Side-chain swaps in a nanobody against ribosome-binding factor A

The target was ribosome-binding factor A from Thalassobaculum, possibly just one domain of it: MADQTEVRNIIKAELSRRLDTVKIVAVNLTPQIDHDGSRALFINVVYDGKQEQLDVGQTTSMVRHIRPLLEEAGETAFPVFTYIAKSDLGNRSPEAA

The starting binder was this nanobody: DVQLQASGGGSVQAGGSLRLSCVASQNISSFSAMGWYRQVPGSQRERVALIIEDYTFYAGSVEGRFTISRDNAKNSIYLQMNNLKPEDSAVYYCRALSINAYWGQGTQVTVSS

Folding the sequences together gives this model.
Amino acid sequence: MADQTEVRNIIKAELSRRLDTVKIVAVNLTPQIDHDGSRALFINVVYDGKQEQLDVGQTTSMVRHIRPLLEEAGETAFPVFTYIAKSDLGNRSPEAA
Amino acid sequence: DVQLQASGGGSVQAGGSLRLSCVASQNISSFSAMGWYRQVPGSQRERVALIIEDYTFYAGSVEGRFTISRDNAKNSIYLQMNNLKPEDSAVYYCRALSINAYWGQGTQVTVSS
């Protein structure tokens, strides 16, 4: 029921705030329903920078910071993050990752 | 242990302006987000505006008329409300989000036609 554009923008804002050593290029959302009926939101984060620049403390704790914002936006699915360096996309656009 | 104090409500004629203030008891840079919500009797609270760092988000009904802002030195957020309409009449609440969520006390805004 949540507006995916608003949810994406909220996630991008918090990612940019916490991962300030890289530039967040795109945030792509894929809703999924697991076999047990639980909801997941797969969040592919495309960043411009090297993997070594990612703050591992922030990426490992990102779910804890993002969940309250998702709940505020009406999104109850559990967030699952994947971080993709822009250089690893080959010919794909950041918005298609 | 987090306290949010909202003020600045009042009565105004349609087309007028009001500025709401919300002061936090702790450093607001520690919150992931802060925002303004409003509620009319018998309805759910609705989000009016949200601020995350330098990003702002608005309900469609207020976009272009309301502006949320933050002043970290004063531990405050504000809502500048311009071109007020009778349908903007509500109790306005300040909210802060981190791992936990916090509400302030409401401040009444009444817009007469």

The site was mostly helical. One stretch of the target supplied Thr5, Glu6, Asn9, Ile10, Ala13, Glu14 and Arg17, with Asp3 on a loop, and another supplied Arg64, His65, Pro68, Leu69 and Glu72. Residues are numbered sequentially along each chain, not by an antibody scheme, and all swaps were in the binder. Every structure and outcome here was computed, not measured in an experiment.

The first candidate combined Phe57Arg in CDR2 with Ser98Asp in CDR3. The starting nanobody could not be placed reliably on the target, so neither old residue had contacts to report. The pair was predicted to be beneficial and became the best design so far. Arg57 formed salt bridges with target Asp3 and Glu6, while Asp98 only grazed target Pro68. A positive charge beside an acidic patch is a plausible explanation, though the swaps were not tested separately.

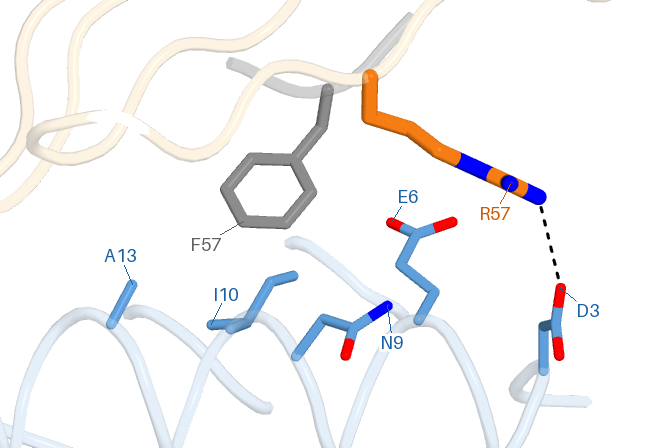
Phe57Arg near target Asp3, Glu6, Asn9, Ile10 and Ala13, with the old side chain gray, the new one orange and target residues blue. The close-ups each come from a single predicted structure, whose polar contacts are dashed; only those that persist from model to model count as bonds in the text.

Next came Ile52Ala in CDR2, where isoleucine had rested against target Ile10 and Ala13. This was predicted to be strongly deleterious and was dropped. The binder no longer had a dependable pose. In this particular design, the isoleucine probably supplied hydrophobic contact that the rest of the interface could not make up.

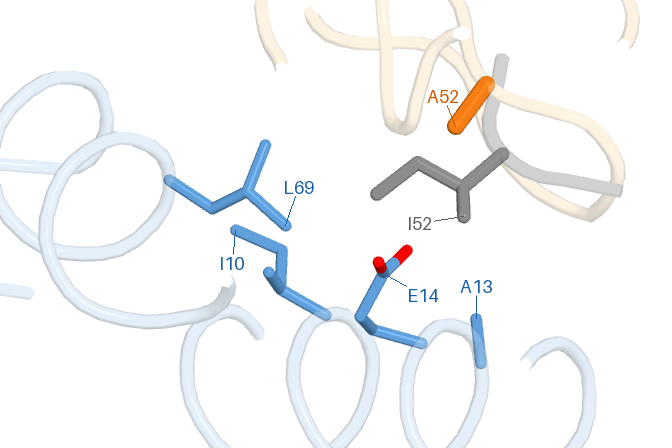
Ile52Ala with target Ile10, Ala13, Glu14 and Leu69.

The third candidate paired Ala33Leu in CDR1 with Glu53Gly in CDR2. Ala33 had hardly reached target Leu69, and Glu53 had lain against target Arg17. Together they were predicted to be strongly beneficial, and both were kept. Leu33 now packed against Leu69, while Gly53 only brushed Arg17. Binder Ile52 also gained target Glu14, and binder Leu97 settled onto target Pro68 and Leu69. The leucine may have filled a hydrophobic gap, and the flexible glycine may have let CDR2 sit closer, but their shares could not be separated.

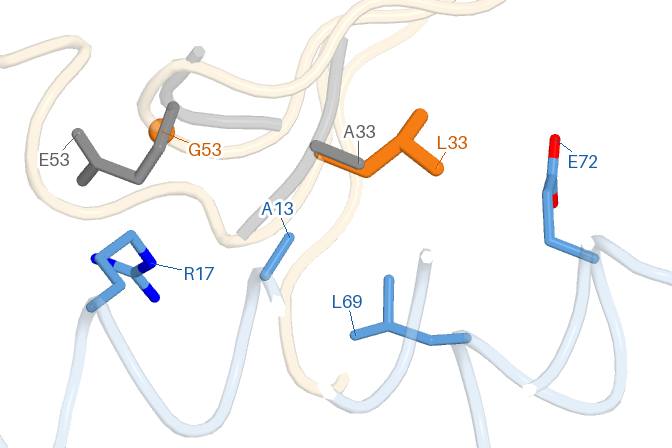
Ala33Leu and Glu53Gly with target Ala13, Arg17, Leu69 and Glu72.

Ile52Trp then enlarged the side chain that touched target Ile10, Ala13 and Glu14. It was predicted to be strongly deleterious and was not kept. No reliable complex emerged, perhaps because the rigid indole was too big for the space against the helix.

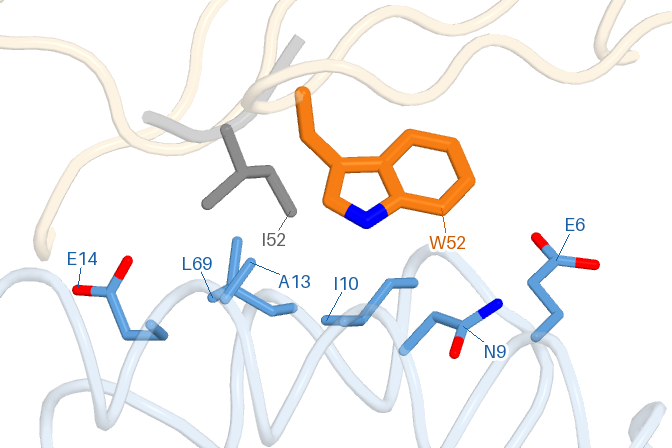
Ile52Trp with target Glu6, Asn9, Ile10, Ala13, Glu14 and Leu69.

Another candidate combined Tyr55Ser in CDR2 with Leu97His in CDR3. The tyrosine had covered target Asn9 and Ala13, and the leucine target Pro68 and Leu69. Predicted to be strongly deleterious, the pair was discarded. The binder's position became uncertain. Serine offers far less packing surface than tyrosine, and histidine is more polar than leucine, so either or both could have been responsible.

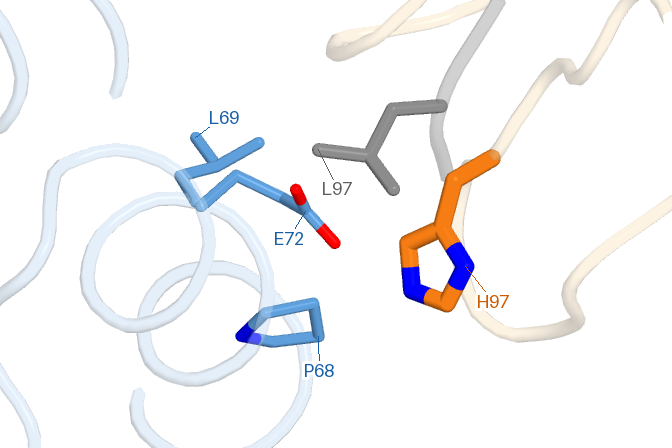
Leu97His with target Pro68, Leu69 and Glu72.

Ser29Met in CDR1 was tried with Leu97Arg. Ser29 had made a backbone hydrogen bond to target Arg17, and Leu97 had sat on target Pro68 and Leu69. The combination was predicted to be neutral, leaving the best design so far unchanged. Met29 kept the hydrogen bond, which needs no particular side chain. Arg97 held on to Pro68, gave up Leu69 and formed salt bridges with target Glu71 and Glu72. Binder Leu33 gained target Glu72, while binder Ile99 lost target His65. The gains and losses seem to have roughly cancelled.

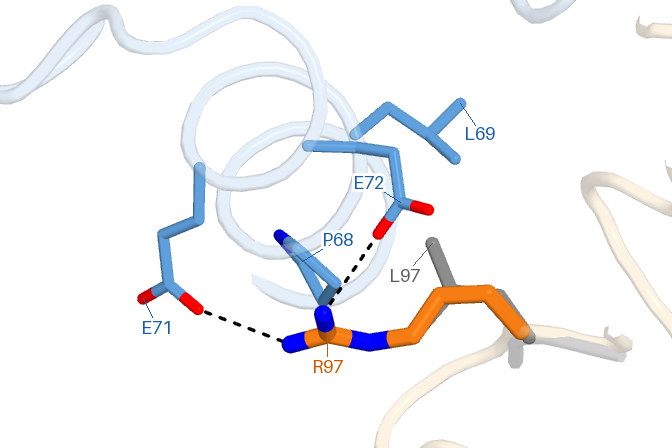
Leu97Arg with target Pro68, Leu69, Glu71 and Glu72.

The seventh candidate joined Leu33Ile to Tyr55Ser, changing the residue on target Leu69 and the one on target Asn9 and Ala13. This was predicted to be strongly deleterious and was set aside. Again the binder could not be docked with any certainty. Tyr55Ser was common to both collapses involving two swaps, which made it the suspect, although isoleucine's branching near the backbone might also have fitted poorly.

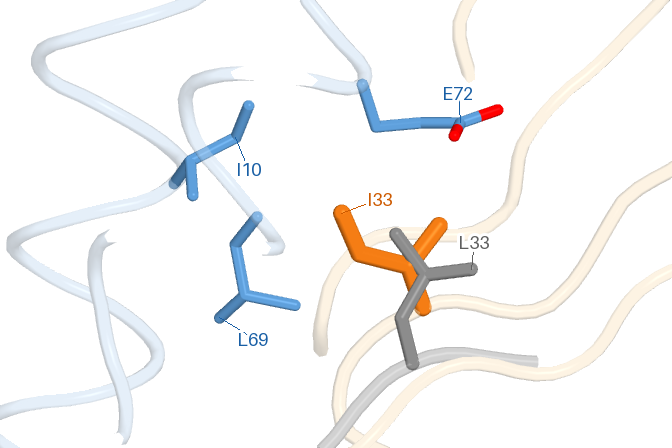
Leu33Ile with target Ile10, Leu69 and Glu72.

Tyr55Thr, on its own, replaced the ring lying over target Asn9 and Ala13. It was predicted to be strongly deleterious, so tyrosine stayed. Thr55 touched target Glu6 instead. Binder Leu33 picked up target Glu72, but binder Ile52 lost target Ala13 and Glu14, and binder Ser29 lost its hydrogen bond to target Arg17. These wider losses suggest that a large ring at 55 helped seat the binder along the helix.

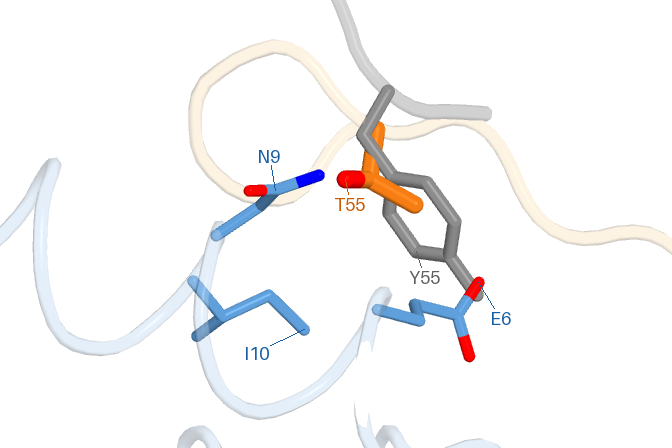
Tyr55Thr with target Glu6, Asn9 and Ile10, the old binder overlaid on the new pose.

Leu33Trp and Arg57Phe followed together. Leu33 had contacted target Leu69, and Arg57 had been salt-bridged to target Glu6. The pair was predicted to be strongly deleterious, and neither swap was kept. Trp33 touched both Leu69 and target Glu72, while Phe57 lay against Glu6 with no charge to offer. Crowding at 33, a nonpolar ring beside an acid, or both may explain the result.

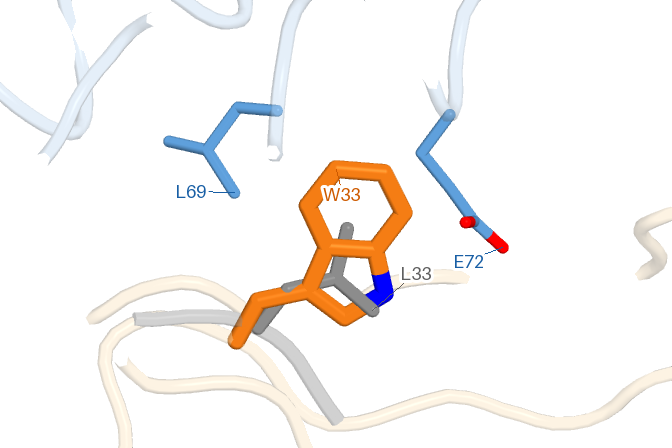
Leu33Trp with target Leu69 and Glu72.

The tenth candidate carried Ser29Asp and Tyr55Trp, at the backbone hydrogen bond to target Arg17 and the contact with target Asn9 and Ala13, respectively. It was predicted to be neutral and was not adopted. Asp29 preserved the hydrogen bond, and Trp55 kept both contacts while adding target Ile10. Tryptophan apparently provided the broad surface that serine and threonine lacked.

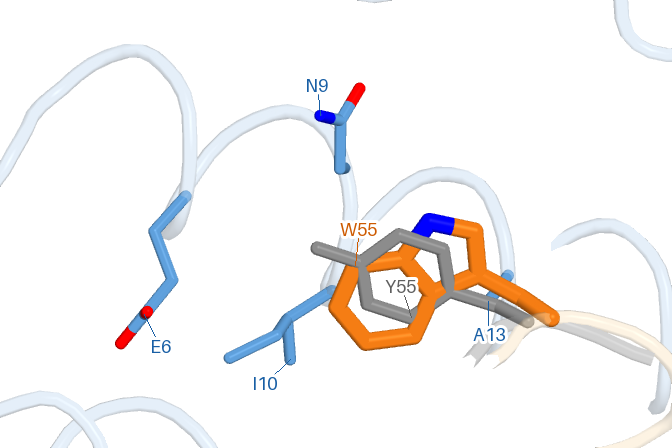
Tyr55Trp with target Glu6, Asn9, Ile10 and Ala13.

Leu97Arg was then tried alone, again replacing the leucine on target Pro68 and Leu69. The swap was predicted to be neutral, and leucine remained. As before, Arg97 kept Pro68 and traded Leu69 for salt bridges to target Glu71 and Glu72, while binder Leu33 gained Glu72 and binder Ile99 lost target His65. Arginine's long aliphatic stem probably stood in for part of the leucine. The matching result also implied that Ser29Met had mattered little.

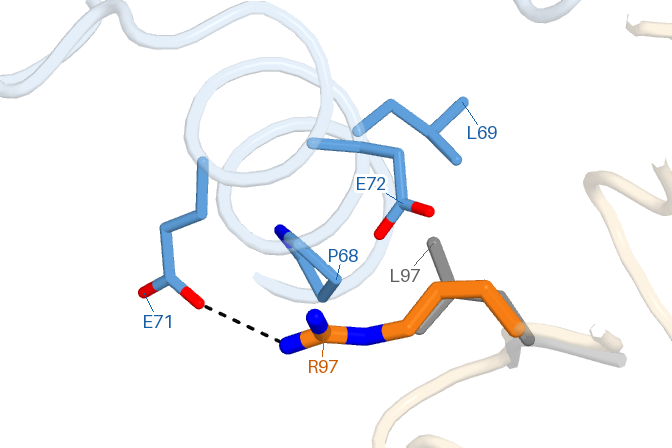
Leu97Arg as a single swap, with target Pro68, Leu69, Glu71 and Glu72.

Arg95Lys in CDR3 changed a residue that both packed against target Glu72 and formed a salt bridge with it. This swap was predicted to be beneficial and joined the best design so far. Lys95 kept just the salt bridge. Binder Leu33 now touched Glu72, and framework Arg47 gained a salt bridge to it and a hydrogen bond to its backbone. The slimmer lysine probably left room for these neighbors to share the same glutamate.

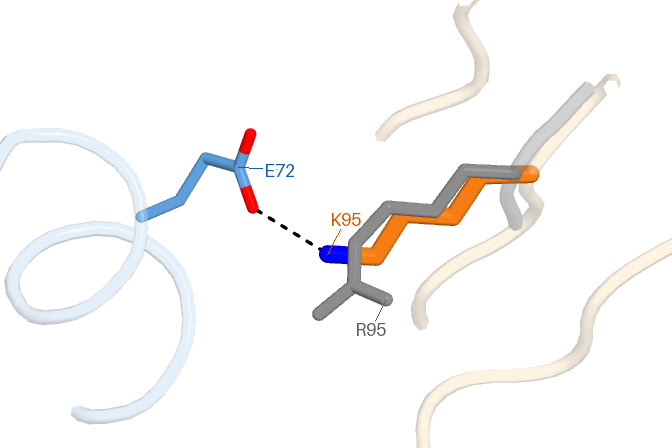
Arg95Lys with target Glu72.

Leu33Met altered the side chain now resting on target Leu69 and Glu72. It was predicted to be neutral and was not carried forward. Met33 kept Glu72 but lost Leu69. A flexible hydrophobic residue of similar size seemed to fill the space adequately, though the contacts did not show why losing Leu69 cost so little.

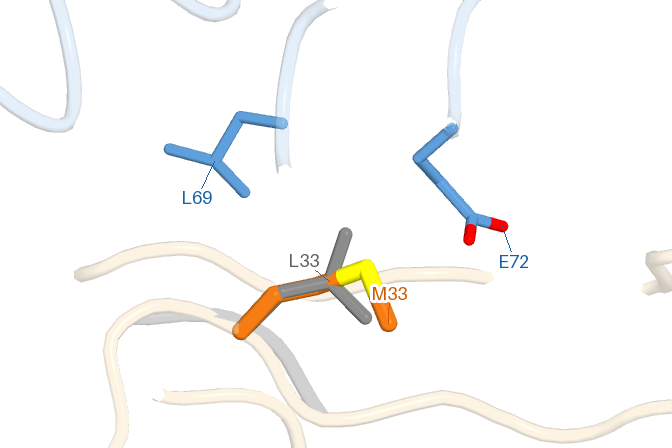
Leu33Met with target Leu69 and Glu72.

Ser30Tyr in CDR1 came with Arg57Lys. Ser30 had only skimmed target Arg17, whereas Arg57 had salt bridges to target Asp3 and Glu6. This candidate was predicted to be neutral, so the best design so far stood. Tyr30 made only glancing contact with target Arg17 and Arg18, and Lys57 lay against Glu6 without either salt bridge. A positive charge near the acidic patch may have been enough, even without close pairing.

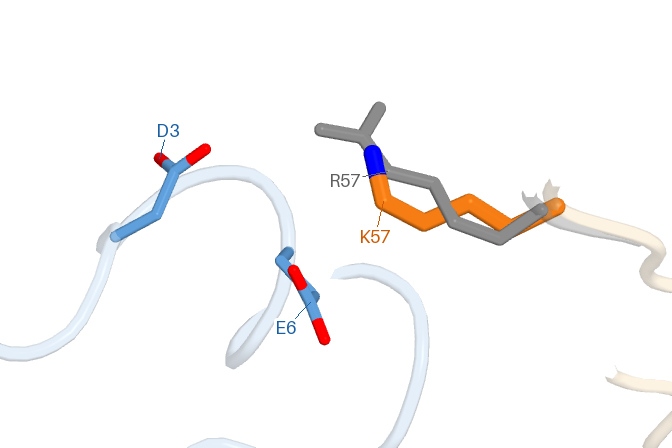
Arg57Lys with target Asp3 and Glu6.

Ile52Ala returned in a binder that had since acquired Leu33, Gly53 and Lys95, and in which Ile52 touched target Ile10, Ala13 and Glu14. This time it was predicted to be beneficial, and it was kept. Ala52 made only faint contact with Ile10 and Ala13. Binder Leu33 reached Ile10, and binder Tyr55 left Ala13 while gaining target Glu6 and Ile10. With more support elsewhere, the binder probably no longer relied on isoleucine, and removing its bulk let neighbors close in. The same swap had opposite effects in two backgrounds.

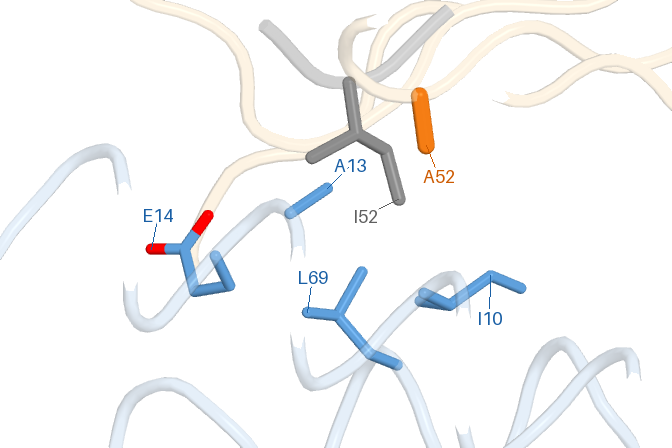
Ile52Ala in the later background, with target Ile10, Ala13, Glu14 and Leu69.

Arg57Phe and Lys95Arg restored two starting residues. Arg57 had packed against target Asp3 and formed salt bridges with it and Glu6, while Lys95 had paired with target Glu72. The combination was predicted to be deleterious and was dropped. Phe57 scarcely reached Glu6. Arg95 packed against Glu72 and kept the salt bridge, but binder Arg47 lost its own bridge to that residue. Lost charge pairing at either end of the site could account for the decline.

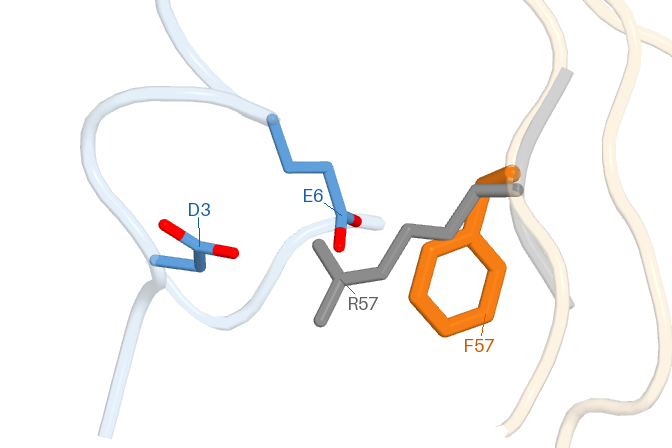
Arg57Phe with target Asp3 and Glu6.

The best design overall carried Ala33Leu, Ile52Ala, Glu53Gly, Phe57Arg, Arg95Lys and Ser98Asp. It was predicted to be a large improvement on the start, with a confidently modelled interface: DVQLQASGGGSVQAGGSLRLSCVASQNISSFSLMGWYRQVPGSQRERVALIAGDYTRYAGSVEGRFTISRDNAKNSIYLQMNNLKPEDSAVYYCKALDINAYWGQGTQVTVSS

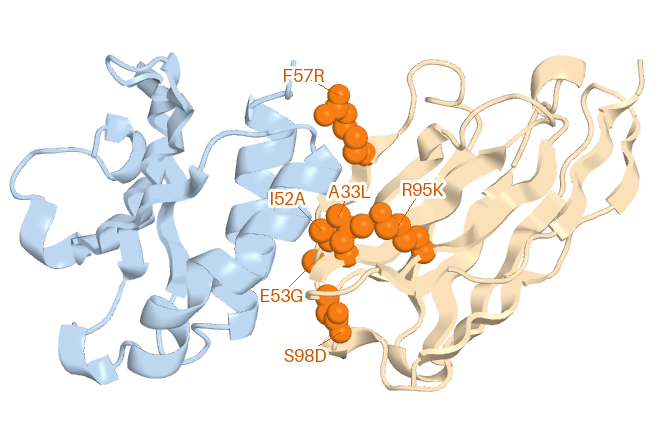
The final complex, with the target pale blue, the binder pale orange and side chains that differ from the start as orange spheres.

For this target, the predictions favored a hydrophobic center flanked by positive charges. Binder position 33 suited a medium-sized hydrophobic residue, with leucine covering target Ile10, Leu69 and Glu72. Position 55 called for a large aromatic over target Glu6, Asn9 and Ile10. Leucine at 97 covered target Pro68 and Leu69, and arginine did about as well. On the flanks, the predictions favored a basic residue at 57 facing target Asp3 and Glu6, and lysine at 95 sharing target Glu72 with binder Arg47.

Several binder contacts were never varied, so their importance remained untested. Ser32 hydrogen-bonded to target Glu14 and Arg17, Tyr37 hydrogen-bonded to target Glu72, Arg47 also bridged to target Glu6, Leu50 lay on target Ile10, and Ile99 on target Arg64 and His65. Binder positions 29 and 30 appeared tolerant.

The predictions argued against small polar residues at 55 and tryptophan at 52, and favored alanine at 52 only once the surrounding interface was established. Isoleucine or tryptophan at 33, phenylalanine at 57 and histidine at 97 deserve caution too, though each was swapped in only alongside another change.